The site on the flagellar secretion chaperone FliS posed a problem of mixed chemistry. Its largely helical surface set leucine, valine and isoleucine among asparagines and charged side chains, so a binder had to cover greasy patches without stranding the polar groups beside them. No binder described here was ever made or assayed; every structure and every effect on binding was computed.

Target sequence: MALKGINAYKKGNLKQDVASADPHKITLMLMQGALDRMAYGKGCIERRDFEGKSDHLSRVSAILMNLRDTLDLDIGSEVSQNLFNLYDYMIQRVTDANIQNDLNIMDEVINLLLPIKTAWASIPEDAKQQAYEAQRQKRTAVV

Starting antibody Fv, numbered sequentially along each chain: VH: QVKLVQSGAEVKKPGASVKVSCKASGYIFTIFIIAWVRQAPGQGLEWIGEIHPGNGNTNYAQKFQGRATMTADTSTSTVYMELSSLRSEDTAVYYCARSFIPALGMDVWGQGTTVTVSS VL: DIQMTQSPSSLSASVGDRVTITCQASQDISYYLNWYQQKPGKAPKLLIYYTRNLQSGVPSRFSGSGSGTDYTFTISSLQPEDIATYYCQQYYSLPYTFGGGTKVEIK

At the start, the heavy-chain loops lay against target residues including Val79, Leu86, Pro115, Ile116 and Ala119. The light chain, mainly through its second complementarity-determining region (CDR-L2), met target Asn82, Tyr89, Glu108 and Leu112.

## Round 1

Tyrosine in place of heavy-chain Phe32 (CDR-H1), threonine in place of heavy-chain Pro53 (CDR-H2) and phenylalanine in place of light-chain Asn53 (CDR-L2) together seemed to enhance predicted affinity greatly. The variant became the current lead.

Heavy-chain position 32 stayed against target Val79, and heavy-chain position 53 had no lasting contact either way. Light-chain Phe53 covered target Leu86 and Tyr89, which the asparagine had not engaged. Hydrogen bonds also formed from light-chain Tyr49 to target Asn85 and light-chain Arg52 to target Tyr89, though Tyr49 lost one to the target's Asn82 backbone. The new hydrophobic cover plausibly helped, but no swap was tried alone.

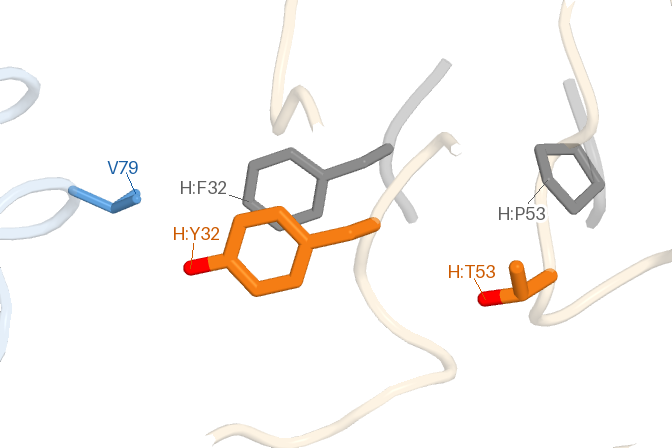
Heavy-chain Tyr32 and Thr53 with target Val79, showing old side chains in gray, new ones in orange and target residues in blue. Dashes in these pictures mark polar contacts in a single prediction; the text counts only contacts that most of the models share.

## Round 2

With leucine in place of light-chain Arg52, in CDR-L2, engagement with the target likely faded in the model. Arginine had both lain against target Tyr89 and hydrogen-bonded to it, whereas the shorter, branched leucine only grazed it. Heavy-chain Ile101 also slipped off target Pro115. Lost reach may explain the decline.

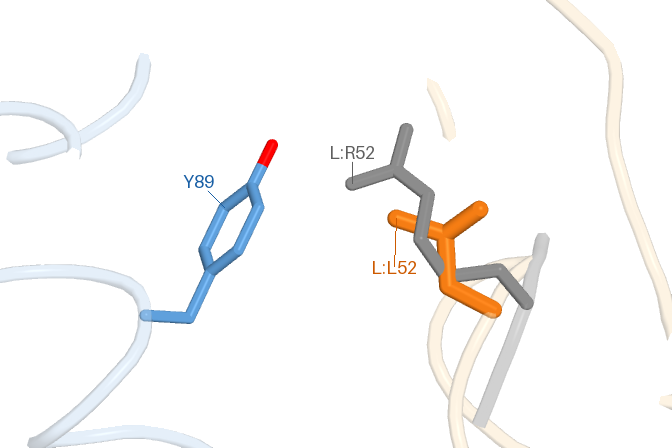
Leucine in place of light-chain Arg52, with target Tyr89.

## Round 3

After arginine went in place of light-chain Tyr31, in CDR-L1, the binder was predicted to hold the target more loosely than the current lead did. The tyrosine had rested on target Glu108. Arginine formed a salt bridge there but also approached the positive target Arg93, and light-chain Arg52 lost its hydrogen bond. Repulsion and lost packing may have outweighed the new ion pair.

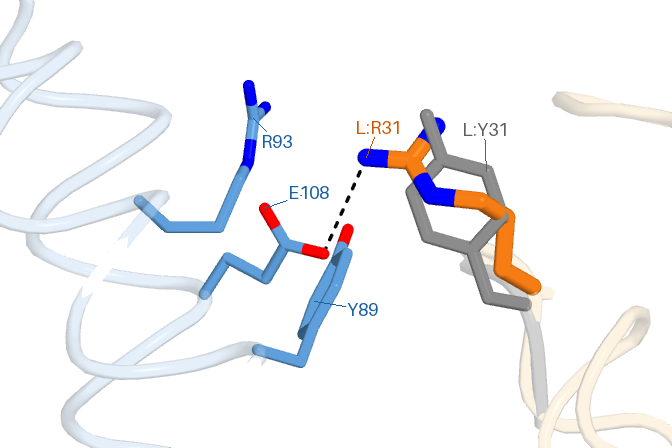
Arginine in place of light-chain Tyr31, with target Tyr89, Arg93 and Glu108.

## Round 4

Against the current lead, asparagine in place of light-chain Tyr49, a framework residue bordering CDR-L2, likely lost on predicted binding. Tyrosine had leaned on target Asn82 and hydrogen-bonded to both Asn82 and Asn85. Asparagine, though polar, kept none of this, probably because it was too short. Light-chain Arg52 again lost its hydrogen bond.

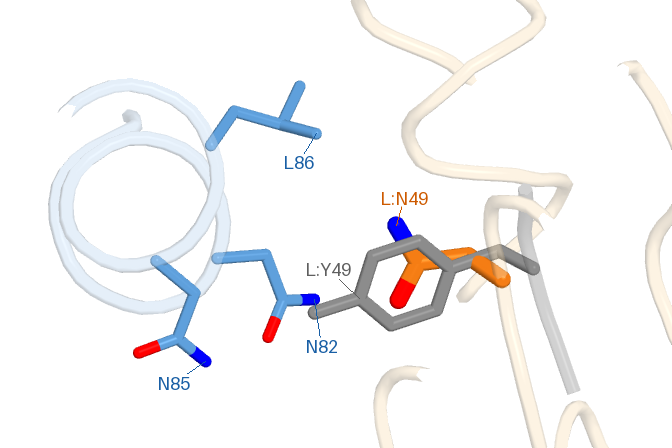
Asparagine in place of light-chain Tyr49, with target Asn82, Asn85 and Leu86.

## Round 5

Lysine in place of light-chain Tyr50, in CDR-L2, appeared to impair modelled binding severely. The tyrosine ring had covered target Tyr89 and Leu112 while its hydroxyl bonded to Glu108. Lysine might have paired with that glutamate, but the binder adopted a different pose in which it merely brushed target Asn85. A flexible cation was apparently a poor substitute for the ring.

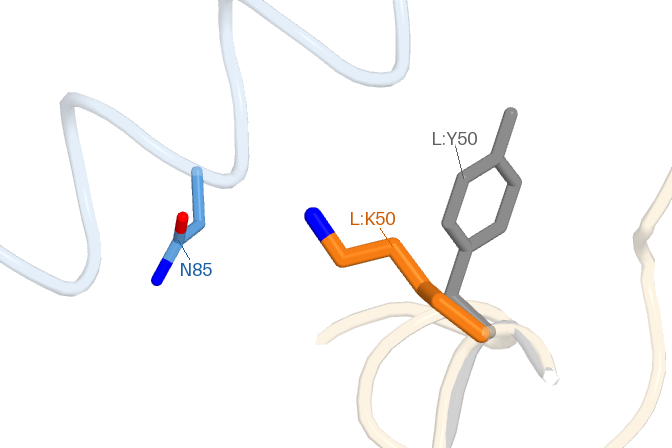
Lysine in place of light-chain Tyr50, with target Asn85 and the old binder laid onto the new pose.

## Round 6

Serine in place of light-chain Tyr50 seemed to diminish predicted affinity sharply. It retained a hydroxyl but lost all three of the tyrosine's partners and scarcely reached target Leu86. Heavy-chain contacts shifted too, with Ile28 leaving target Ala127 and Ile101 moving from target Pro115 to Ala119. The ring may have both filled space and steadied the wider interface.

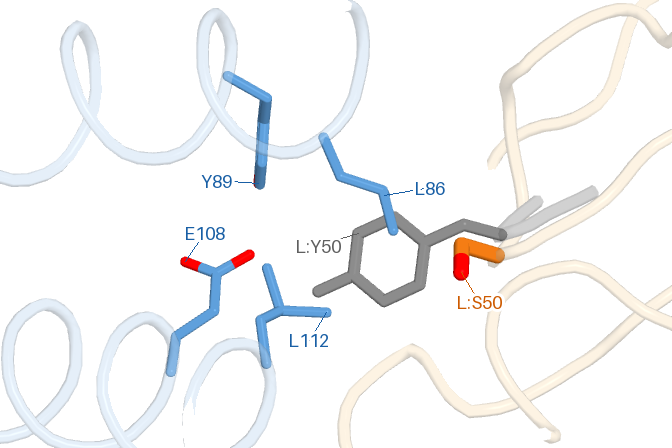
Serine in place of light-chain Tyr50, with target Leu86, Tyr89, Glu108 and Leu112.

## Round 7

With leucine in place of heavy-chain Ile31 (CDR-H1), asparagine in place of light-chain Tyr32 (CDR-L1) and serine in place of light-chain Tyr49, predicted engagement likely remained steady. The current lead was kept.

Leu31 preserved the contact with target Ile123 and added Ile75 and Glu78. Asn32 gave up only a faint touch on target Asn111, while Ser49 lost the bonds to target Asn82 and Asn85. Gains elsewhere may have offset that loss, but the effects could not be separated.

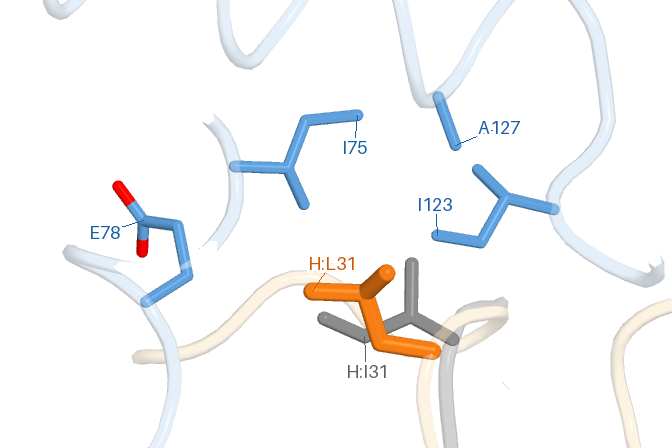
Leucine in place of heavy-chain Ile31, with target Ile75, Glu78, Ile123 and Ala127.

## Round 8

After phenylalanine went in place of heavy-chain Leu104, in CDR-H3, the binder was expected to hold on about as tightly as the current lead, which was retained. Both side chains lay against target Asn82, Leu83 and Leu86, so the larger ring found no new partner. Heavy-chain Asp107 drew near the like-charged target Glu78, and light-chain Arg52 lost its hydrogen bond, with no evident net cost.

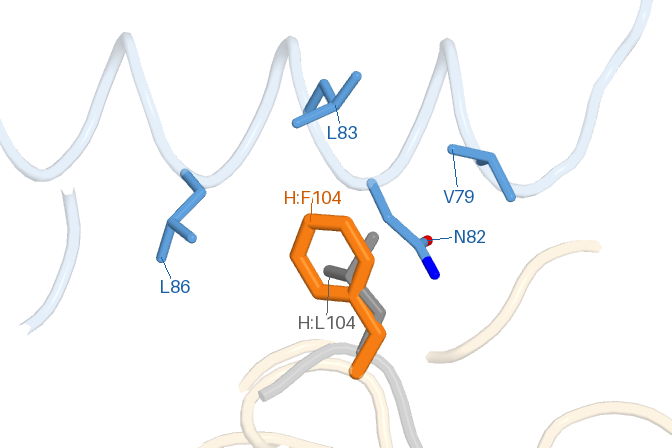
Phenylalanine in place of heavy-chain Leu104, with target Val79, Asn82, Leu83 and Leu86.

## Round 9

Against the current lead, leucine in place of heavy-chain Asn55 (CDR-H2), phenylalanine in place of light-chain Tyr31 and arginine in place of light-chain Tyr50 likely lost heavily on predicted binding. No reliable pose emerged, so the new contacts were unknown. Asn55 had only skimmed target Ser122, while both tyrosines had engaged target Glu108. Earlier rounds made the loss of Tyr50 the main suspect.

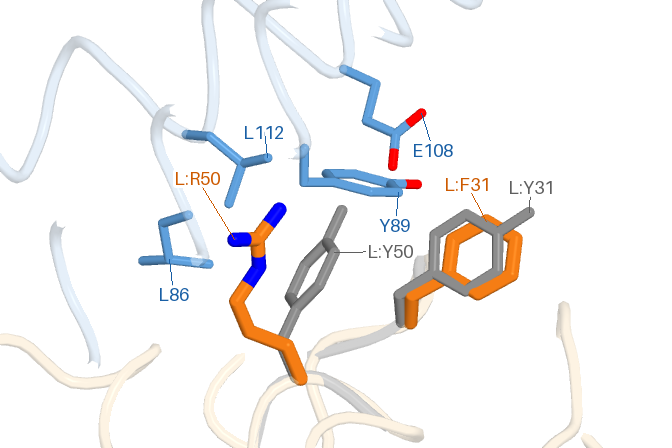
Light-chain Arg50 and Phe31 laid onto the earlier design's pose, with target Leu86, Tyr89, Glu108 and Leu112.

## Round 10

Leucine in place of heavy-chain Phe100 (CDR-H3), histidine in place of light-chain Tyr31 and methionine in place of light-chain Arg52 appeared to have no net effect on modelled binding. The current lead stood.

Leu100 kept target Ala119 but lost Val79 and Leu83, and heavy-chain Tyr32 also left Val79. His31 hydrogen-bonded to target Glu108, and Met52 lay against target Tyr89 without arginine's hydrogen bond. Light-chain Phe53 additionally reached target Asn85. These light-chain contacts may have compensated for thinner heavy-chain packing.

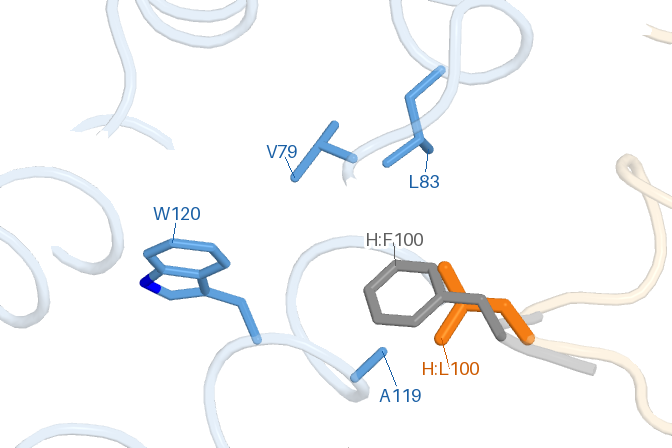
Leucine in place of heavy-chain Phe100, with target Val79, Leu83, Ala119 and Trp120.

## Round 11

Methionine in place of heavy-chain Phe100, lysine in place of light-chain Tyr31 and aspartate in place of light-chain Ser56 (CDR-L2) seemed to diminish predicted affinity greatly. The complex could not be modelled with confidence. The swaps removed a ring from the target's Val79 patch and risked placing lysine near target Arg93 and aspartate near target Glu78, which Ser56 had grazed. Any of these could have contributed.

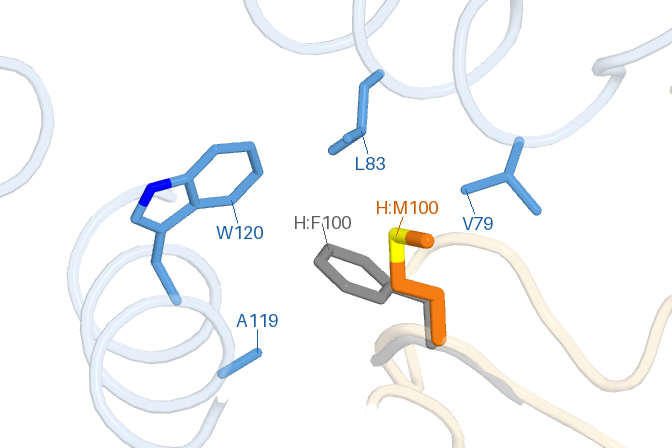
Heavy-chain Met100 laid onto the earlier design's pose, with target Val79, Leu83, Ala119 and Trp120.

## Round 12

With alanine in place of light-chain Tyr32, engagement with the target likely intensified in the model, and this variant became the current lead. The tyrosine had hardly met target Asn111, and alanine made no lasting contact. However, light-chain Tyr49 and Tyr50 both now settled against target Leu86, suggesting that removing bulk let them seat more closely. Light-chain Arg52 lost its hydrogen bond to target Tyr89, so that bond looked dispensable.

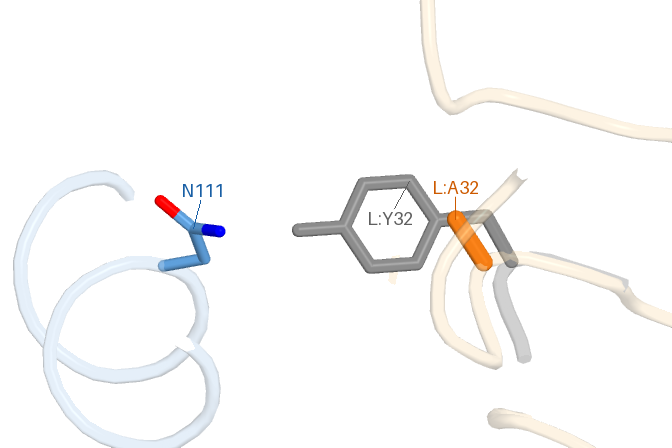
Alanine in place of light-chain Tyr32, with target Asn111.

## Round 13

After glutamine went in place of heavy-chain Leu104, valine in place of light-chain Tyr49 and glycine in place of light-chain Tyr50, the binder was predicted to hold on far more loosely than the current lead. No dependable pose was found. All three original residues had covered target Leu86, and the tyrosines had supplied hydrogen bonds as well. A polar amide and two much smaller residues probably left this hydrophobic center poorly covered.

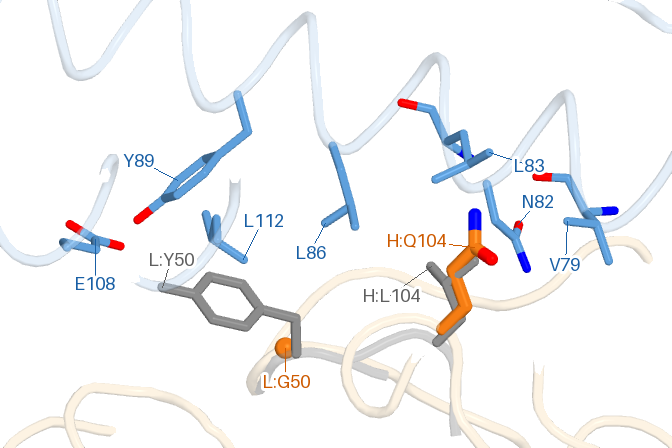
Heavy-chain Gln104 and light-chain Gly50 laid onto the earlier design's pose, with target residues including Leu83, Leu86, Tyr89 and Leu112.

## Round 14

Against the current lead, now carrying light-chain Ala32, serine in place of light-chain Tyr50 likely lost on predicted binding. Packing against target Leu86, Tyr89, Glu108 and Leu112 dwindled to glancing contact with the two leucines, and the hydrogen bond to Glu108 vanished. The drop was milder than in round 6, but again suggested that a hydroxyl needed the ring's reach and surface.

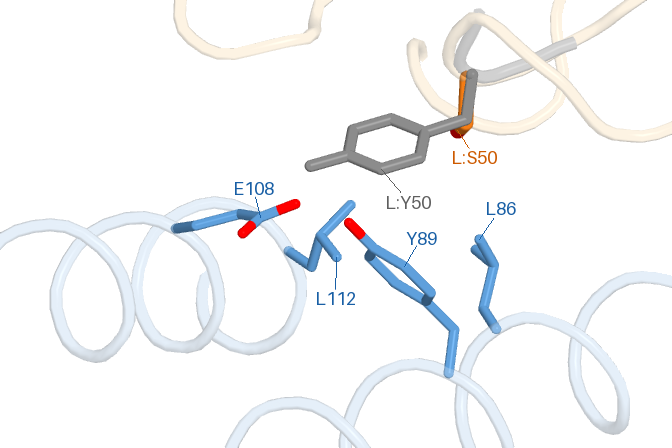
Light-chain Ser50 replacing tyrosine, with target Leu86, Tyr89, Glu108 and Leu112.

## Round 15

Aspartate in place of light-chain Tyr49, tryptophan in place of light-chain Phe53 and glycine in place of light-chain Ser56 appeared to impair modelled binding badly. The pose was too uncertain to interpret. Aspartate would have put a short, charged group where tyrosine had met target Asn82, Asn85 and Leu86. Tryptophan may have crowded target Leu86 and Tyr89, and glycine removed the side chain resting on target Glu78. Their separate effects remained unresolved.

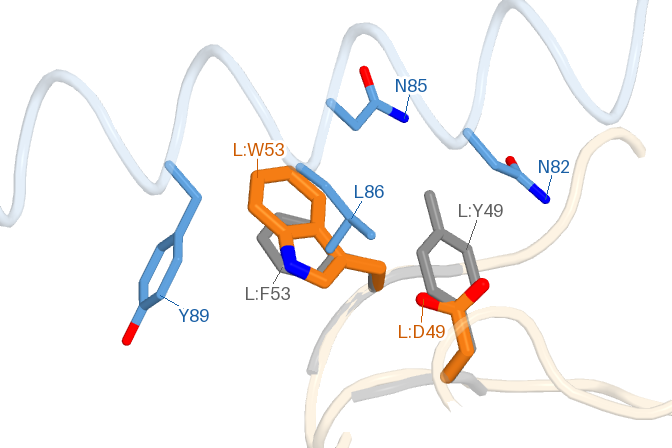
Light-chain Trp53 and Asp49 laid onto the earlier design's pose, with target Asn82, Asn85, Leu86 and Tyr89.

## Round 16

Tyrosine in place of heavy-chain Leu104, tryptophan in place of light-chain Tyr50 and phenylalanine in place of light-chain Arg52 seemed to diminish predicted affinity steeply. The model gave no trustworthy placement. Arg52 had by then only brushed target Tyr89, whereas the other two residues had been closely engaged. Tryptophan lacked the hydroxyl that had bonded to target Glu108, and Tyr104 may have forced a hydroxyl among the target's leucines, though neither swap was isolated.

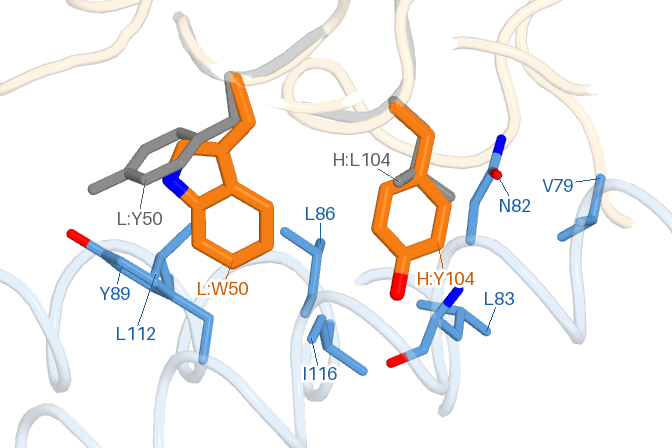
Light-chain Trp50 and heavy-chain Tyr104 laid onto the earlier design's pose, with target residues including Leu83, Leu86, Tyr89 and Leu112.

## The final design and the target's preferences

The best design came from round 12 and carried heavy-chain Tyr32 and Thr53 with light-chain Ala32 and Phe53. It was predicted to bind far better than the starting antibody, through a confidently modelled interface.

Final sequence: VH: QVKLVQSGAEVKKPGASVKVSCKASGYIFTIYIIAWVRQAPGQGLEWIGEIHTGNGNTNYAQKFQGRATMTADTSTSTVYMELSSLRSEDTAVYYCARSFIPALGMDVWGQGTTVTVSS VL: DIQMTQSPSSLSASVGDRVTITCQASQDISYALNWYQQKPGKAPKLLIYYTRFLQSGVPSRFSGSGSGTDYTFTISSLQPEDIATYYCQQYYSLPYTFGGGTKVEIK

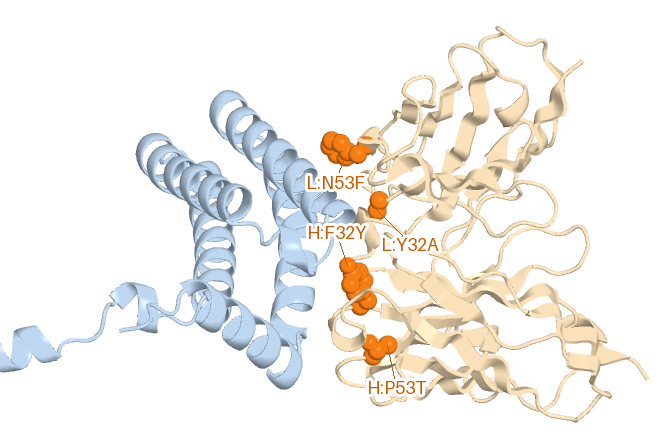
The final complex, with the target in pale blue, the binder in pale orange and side chains that differ from the start as orange spheres.

The predictions favored hydrophobic cover over target Leu86 and Tyr89, with hydrogen bonds at its edges. Light-chain Tyr50 was the clearest requirement, its ring covering those residues and Leu112 while its hydroxyl reached Glu108. Light-chain Tyr49 suited target Asn82 and Asn85, although one combination tolerated its loss. Light-chain Phe53 extended the cover, light-chain position 52 seemed to prefer a long, unbranched side chain, and light-chain position 32 did better with alanine than tyrosine.

On the heavy chain, the models favored leucine or phenylalanine at position 104 against target Leu83 and Leu86. Phe100 and Ile101 supplied nonpolar contact with target Val79, Ala119, Pro115 and Ile116, though Leu100 was tolerated alongside other swaps.

The predictions argued against replacing light-chain Tyr50, shortening light-chain Tyr49 on its own, or putting a positive charge at light-chain position 31, where target Arg93 lay close to the inviting Glu108.